# A helical minibinder against a Brachyspira STAS domain

The starting design, a 71-residue minibinder, lay with its second and third helices against a STAS domain-containing protein from Brachyspira.

Target: MIDCSFEINYLIKEDSVMVLYLKKNICLESLPKIKDIMFEYLSKGINNIILNLSECSFIERDIWNYFIDFKKELNNDCYGDIVLSNMNGIVQMDYDLMELSNSIESFESLNDALYNFGIFNHTKSA

Starting design: KLGLIKMLNSVFDKVKASGATENVVGIGKYIYDLILDIILKSDDDEKPRKKILNFAKVMSEFVAKDLKENQ

Backbone model:
């Protein structure tokens, strides 16, 4: 049985981008907390999200589907976006198996993802 | 298709026999099912073969980490 343990942390860069750290195993039980954080900052006008996956061991398929659908909503309604950074191991393999590169962009590093949103030289801890 | 399924089963059998935790075995089963579905739906044998080889590599690394943490 897959252990449904998760840890969610975040930080805000230049009042414009949220870096959301998804840690351990991300499953349907993780989703309420993820939504609470995203919607709190969306209500404050922070419409750009980087999902940092450097400490993420596993993401369930329904979670991938949620983020892809939410990305479409952000693109259409808020001029915002969701991208990924720092995939490894199992998560990279799932991304490839599900052919998600056409649906959600991935960056090798947090700096690259921040540059995608116009933020430079601000990720000293990544 | 039978050769690919035997290859996939061999990789997952090694994961099950490794002494890894139920969490790691469960994640392995999840990915096994994804790859099996690809094998059954694909007319091409080369692409699924590469996915199985990658599965073996990634799971070997994940199992090694799991065993180290549980000693």
């Amino acid at each position: 049985m897959i252990d449904c343990s998760f840890e969610i942390n975040y930080l805000i860069k230049e009042d414009s981008v949220m870096v959301l750290y998804l840690k351990k195993n991300i499953c349907l039980e993780s989703l309420p907390k993820i939504k609470d954080i995203m919607f709190e900052y969306l209500s404050k006008g922070i419409n750009n999200i980087i999902l940092n996956l450097s400490e993420c061991s596993f993401i369930e398929r329904d979670i991938w589907n949620y983020f892809i659908d939410f990305k479409k909503e952000l693109n259409n309604d808020c001029y915002g976006d969701i991208v990924l950074s720092n995939m490894n191991g199992i998560v990279q393999m799932d991304y490839d198996l599900m052919e998600l590169s056409n649906s959600i962009e991935s960056f090798e590093s947090l700096n690259d993802a921040l540059y995608n949103f116009g933020i430079f030289n601000h990720t000293k801890s990544a | 298709k039978l050769g690919l399924i035997k290859m996939l089963n061999s990789v997952f059998d090694k994961v099950k026999a490794s002494g890894a935790t139920e969490n790691v075995v469960g994640i392995g089963k999840y990915i096994y099912d994804l790859i099996l579905d690809i094998i059954l739906k694909s007319d091409d044998d080369e692409k699924p073969r590469k996915k199985i080889l990658n599965f073996a590599k990634v799971m070997s690394e994940f199992v090694a980490k799991d065993l180290k943490e549980n000693q």

Helix 2 ran from the target's N-terminal residues, past its Phe58, to a helical patch containing Ile90, Met93 and Leu97. Helix 3 covered the same patch. All structures and effects described here came from computer prediction, and none was confirmed by experiment. Each variant was built on, and compared with, the best design so far, called the template. Swaps always refer to the binder.

## Along the face of helix 2

The first variant was E22L/I38F. Glu22 had made a backbone-to-backbone hydrogen bond with the target's Met1, and Ile38 had rested on its Leu97. Computed binding held level, and the template stayed. Leu22 only grazed Met1, while Phe38 still met Leu97, apparently gaining little from its extra bulk.

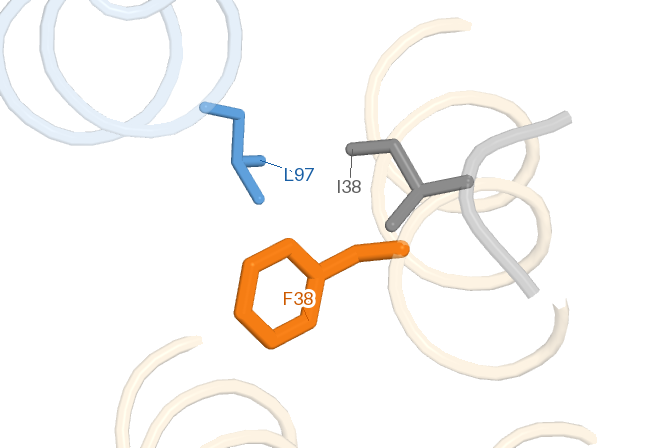
I38F beside the target's Leu97, with the old side chain gray, the new one orange and target residues blue. In every panel, a dashed line is a polar contact in that particular model; a bond that most other predictions lack is treated as absent in the text.

Y30H replaced a tyrosine that lay against the target's Phe58 and hydrogen-bonded to the backbone of its Arg61. Computed binding went up, and this became the template. His30 kept the Phe58 contact and formed a hydrogen bond with the target's Asp94. A smaller ring probably suited this partly polar site.

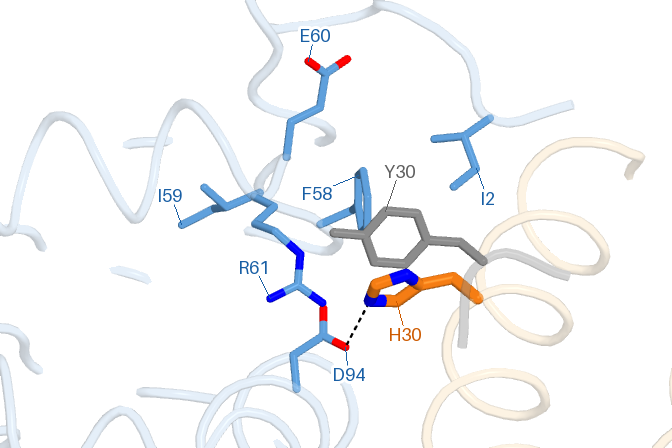
Y30H among the target's Phe58, Arg61 and Asp94.

H30F/F62L changed that histidine along with Phe62, which touched the target's Ser57 and Ile90. With computed binding about the same, neither swap was kept. Phe30 met the target's Phe58, Asp94 and Met98, and Leu62 retained Ile90. Added packing may have made up for the lost hydrogen bond.

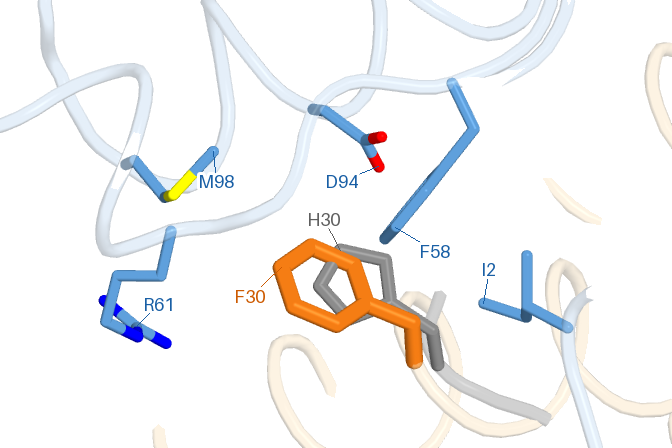
H30F with the target's Phe58, Asp94 and Met98.

Ile27, nestled among the target's Ile2, Ser57, Phe58 and Ile90, was enlarged in I27F. Computed binding fell sharply. The ring kept those neighbors and reached the target's Asn25, but the binder's Asn23 lost its hydrogen bond to that residue. The site seemed too cramped for phenylalanine.

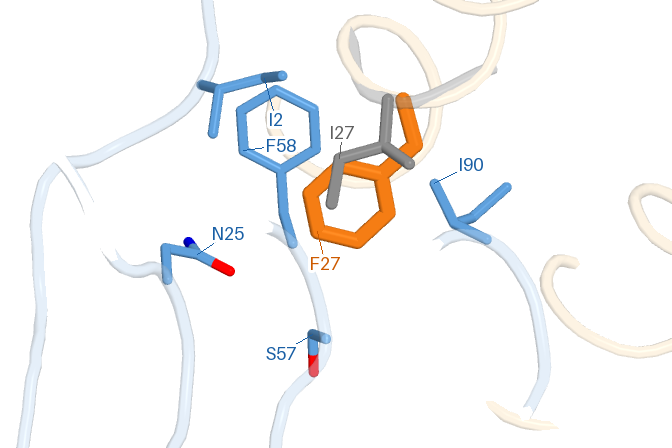
I27F amid the target's Ile2, Asn25, Phe58 and Ile90.

I27L/I35V revisited that site and shortened Ile35, which leaned on the target's Leu97. The pair lowered computed binding. Val35 still reached Leu97, but Leu27 lost Ser57 and Ile90. Isoleucine's branching may have fitted better, although the valine could have shared the blame.

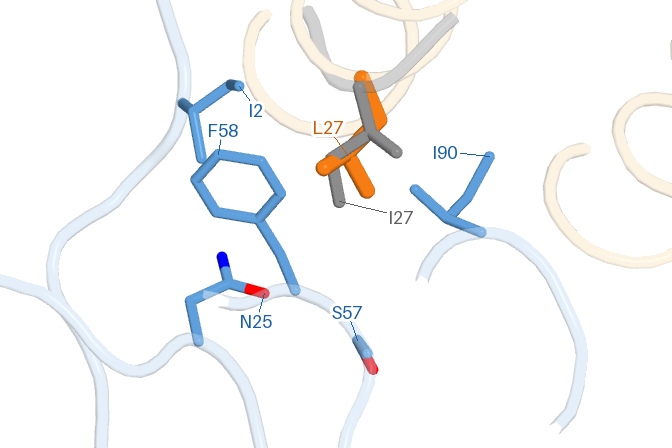
I27L near the target's Ile2, Ser57, Phe58 and Ile90.

## Around the target's Met93 and Asp94

In L2R/N54R, the swaps replaced Leu2, which had no stable target contact, and Asn54, which touched the target's Met93. Computed binding rose, and both were carried forward. Arg2 remained off the interface, while Arg54 lay along Met93 and formed a salt bridge with the target's Asp96. The charge pairing was a plausible cause, but this variant could not separate the swaps.

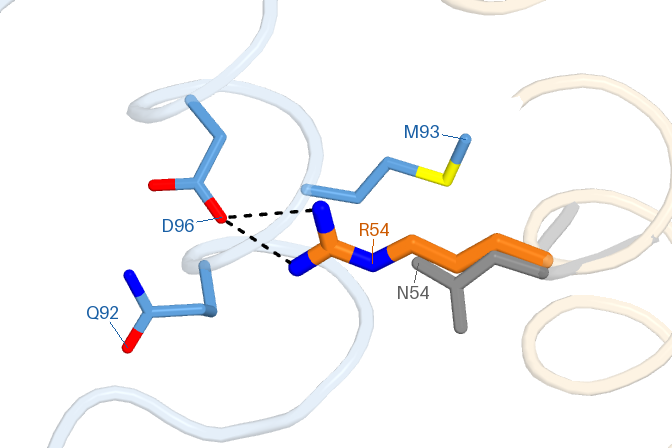
N54R beside the target's Met93 and Asp96.

H30Y/I31F altered adjacent residues. His30 had touched the target's Phe58 and bonded to Asp94, and Ile31 had contacted Met93, Asp94 and Leu97. A large drop in computed binding followed. Tyr30 kept the hydrogen bond and Phe31 added Ile90, yet the binder's Ile27, Phe55 and Phe62 each lost a partner. The larger rings may have propped the surfaces apart.

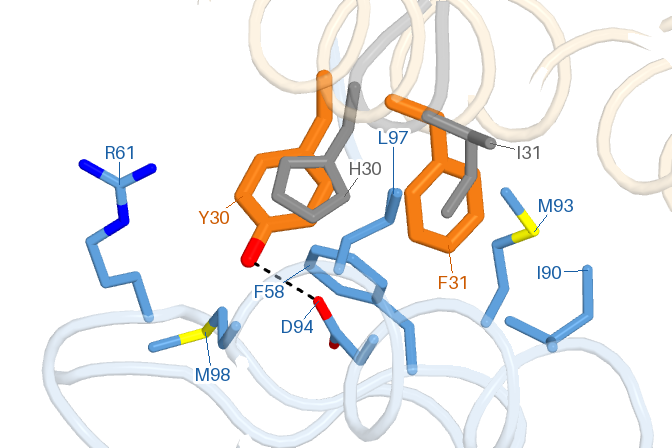
H30Y/I31F facing the target's Phe58, Ile90, Met93, Asp94 and Leu97.

Next came E22R/H30L, replacing a glutamate that in this template only brushed the target's Met1, and the histidine bonded to Asp94. Computed binding went down steeply. Arg22 was equally peripheral, and Leu30 touched the target's Ile2 and Phe58 but left Asp94 altogether. Losing both ring and polar group was the likelier cause, though the arginine was not tested alone.

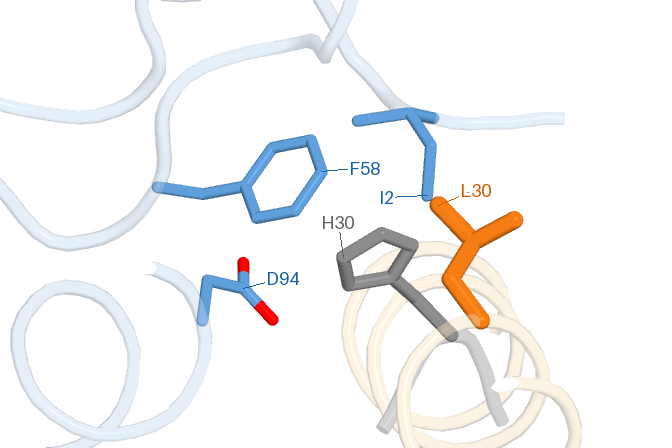
H30L with the target's Ile2, Phe58 and Asp94.

V24A/I31S trimmed Val24, which had no lasting contact, and Ile31, which sat against the target's Met93, Asp94 and Leu97. This raised computed binding and gave a new template. Ala24 stayed clear of the target, while Ser31 hydrogen-bonded to Asp94. The binder's His30 now also reached the target's Arg61, and Leu34 reached Asp94. A small hydroxyl-bearing residue may have satisfied the carboxylate and let its neighbors settle closer, although Ala24 could also have contributed.

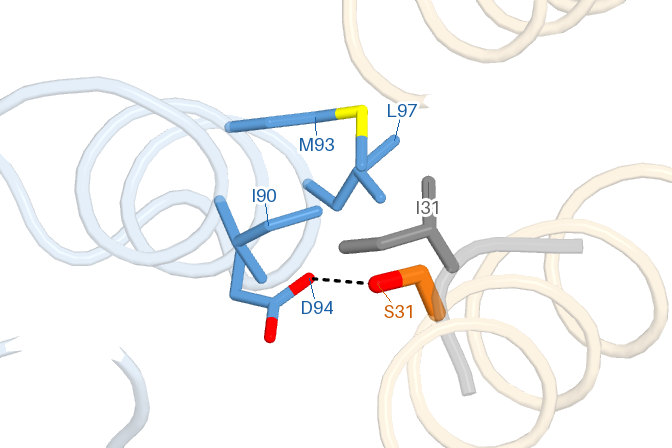
I31S near the target's Met93, Asp94 and Leu97.

## From the target's N-terminus to Leu97

Gly26, in slight contact with the target's Ile2, became proline in G26P. Computed binding declined. Pro26 pressed against the target's Met1 and Ile2, but the bond from the binder's Asn23 to the target's Asn25 disappeared. Added bulk probably displaced this end of helix 2, and proline may also have strained it.

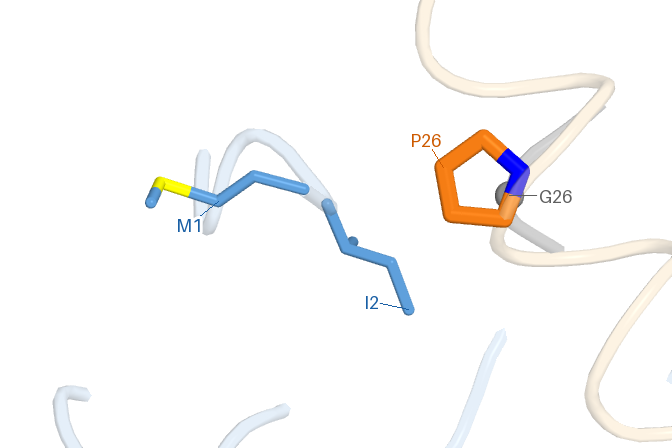
G26P next to the target's Met1 and Ile2.

R54N reversed an earlier swap, removing the arginine that touched the target's Met93 and paired with Asp96. There was no clear change in computed binding, so the template kept Arg54. Asn54 scarcely reached Met93. The salt bridge therefore seemed dispensable here, which cast doubt on it as the source of the L2R/N54R gain.

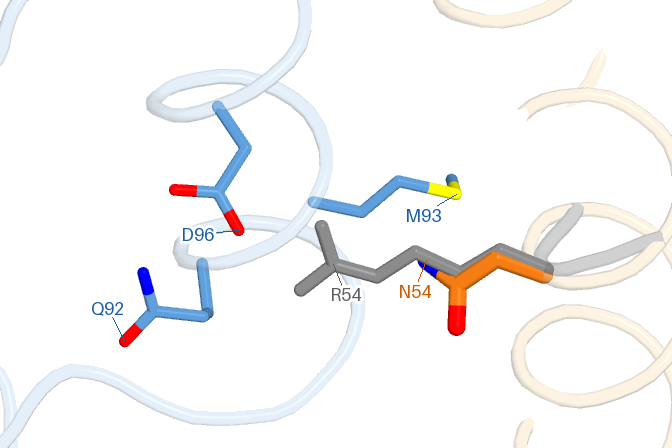
R54N by the target's Met93 and Asp96.

E22D/S31F exchanged Glu22, backbone-bonded to the target's Met1, and Ser31, bonded to Asp94. Computed binding went down. Asp22 preserved the backbone bond. Phe31 spread over the target's Ile90, Met93, Asp94 and Leu97, but the serine's hydrogen bond was gone and the binder's His30 lost Arg61. Wider hydrophobic contact apparently did not repay those losses.

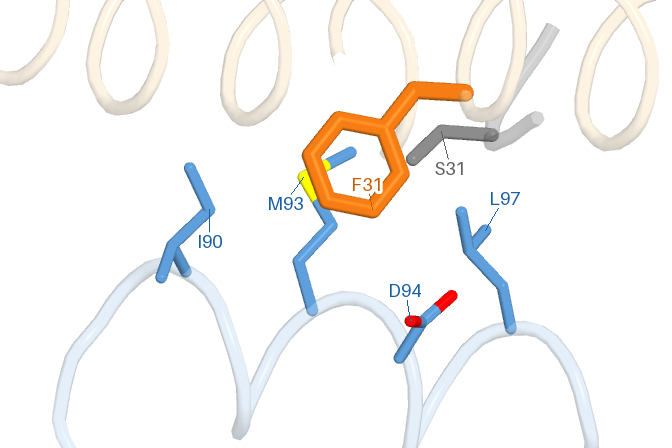
S31F against the target's Ile90, Met93, Asp94 and Leu97.

L34K put a charge in place of a leucine lying on the target's Asp94, Leu97 and Met98. The fall in computed binding was large. Lys34 still touched Leu97 and Met98, but it came close to the target's positive Arg61, with which His30 lost contact. Like-charge repulsion was the probable cause, despite the acidic Asp94 nearby.

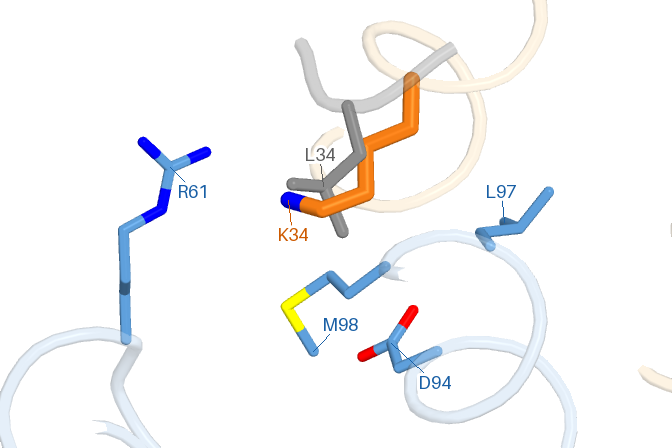
L34K among the target's Arg61, Asp94, Leu97 and Met98.

The binder's Val58 sat over the target's Gly89, Ile90 and Met93 until V58F enlarged it. Computed binding dropped. The new ring lost Ile90, His30 lost its bond to Asp94, and Leu34 and Ile38 left Leu97. The binder seemed to have shifted, and new salt bridges from its Lys47 and Lys51 to the target's Glu99 did not compensate.

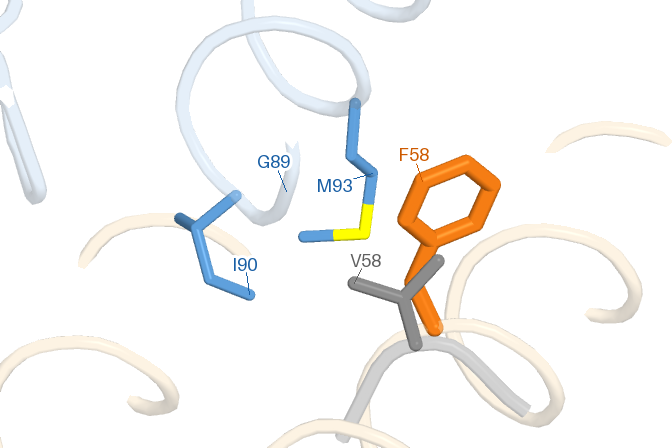
V58F over the target's Gly89, Ile90 and Met93.

G26V returned to the glycine that skimmed the target's Ile2. Down went computed binding. Val26 packed against Ile2, but the binder's Asn23 lost its bond to the target's Asn25, just as with proline. The shared loss suggested that there was little room for a side chain here.

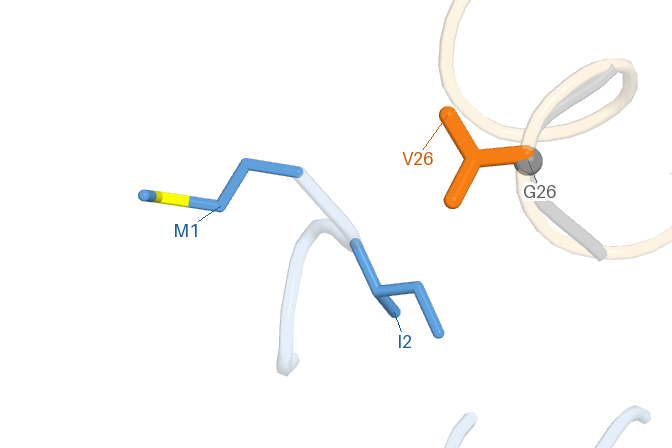
G26V beside the target's Met1 and Ile2.

H30Y/S31I restored the starting residues at two positions that both hydrogen-bonded to the target's Asp94. The variant had lower computed binding. Tyr30 held the target's Phe58 and the Arg61 backbone, and Ile31 met Ile90 and Met93, but neither bonded to Asp94. This supported the value of the compact polar pair without dividing the credit.

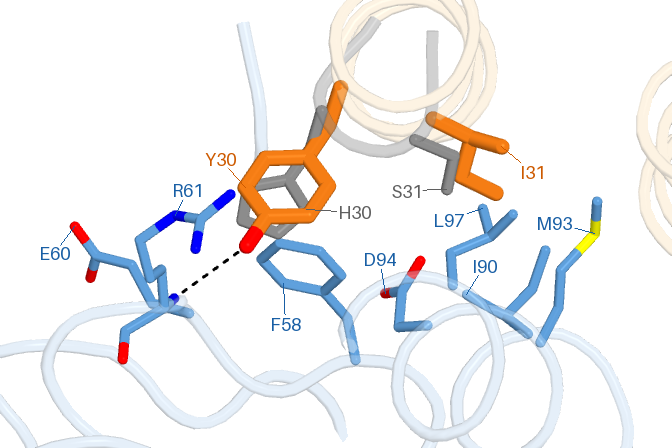
H30Y/S31I with the target's Phe58, Arg61, Ile90, Met93 and Asp94.

I38L/M59K changed Ile38, resting on the target's Leu97, and Met59, at the fringe of its Ile90. Computed binding plunged. Leu38 hardly reached Leu97, Lys59 stayed marginal, and the binder's Lys47 gained a salt bridge to the target's Glu99. These modest changes did not explain so large a loss, though a lysine near hydrophobic surface may have been costly.

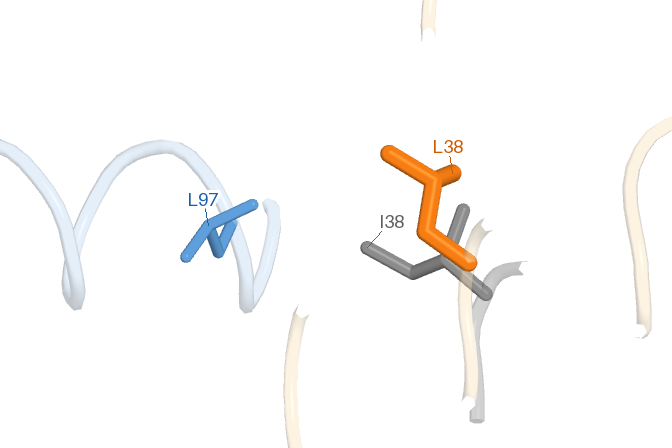
I38L beside the target's Leu97.

## What the target wants from a binder

The best design was the template established by V24A/I31S, carrying L2R/V24A/Y30H/I31S/N54R relative to the start. Its computed binding was far higher than the starting design's, and its interface was predicted with confidence.

Final design: KRGLIKMLNSVFDKVKASGATENAVGIGKHSYDLILDIILKSDDDEKPRKKILRFAKVMSEFVAKDLKENQ

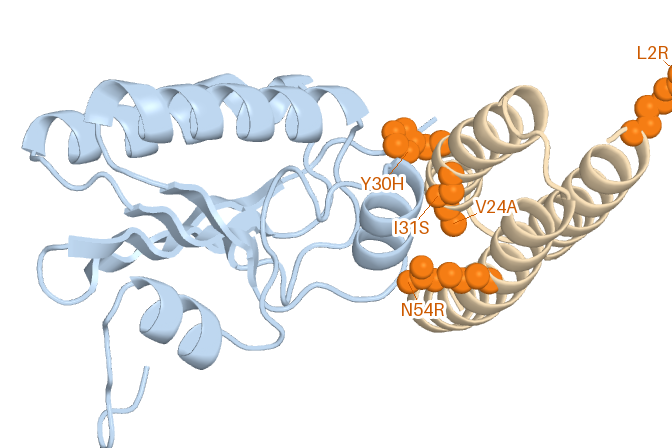
The final complex, with the target pale blue, the binder pale orange and side chains that differ from the start as orange spheres.

The predictions favored a closely fitted hydrophobic face with a polar center. On the binder, Ile27 filled the space among the target's Ile2, Phe58 and Ile90. Leu34, Ile35 and Ile38 covered the target's Leu97, while Phe55, Val58 and Phe62 covered its Ile90 and Met93. At the center, the preferred arrangement was a compact ring at binder position 30 and a small polar residue at 31, with histidine and serine both bonding to the target's Asp94. Glycine at 26 appeared to leave room for the binder's Asn23 to reach the target's Asn25, whereas the salt bridge from Arg54 looked optional.

The predictions disfavored proline or valine at binder position 26, phenylalanine at 27 or 58, and lysine at 34, near the target's Arg61. Variants that put a bulky hydrophobic residue at 31 also lost ground, though each carried another swap. Added contact tended to be a poor trade when it disturbed the neighboring hydrogen bonds and packing.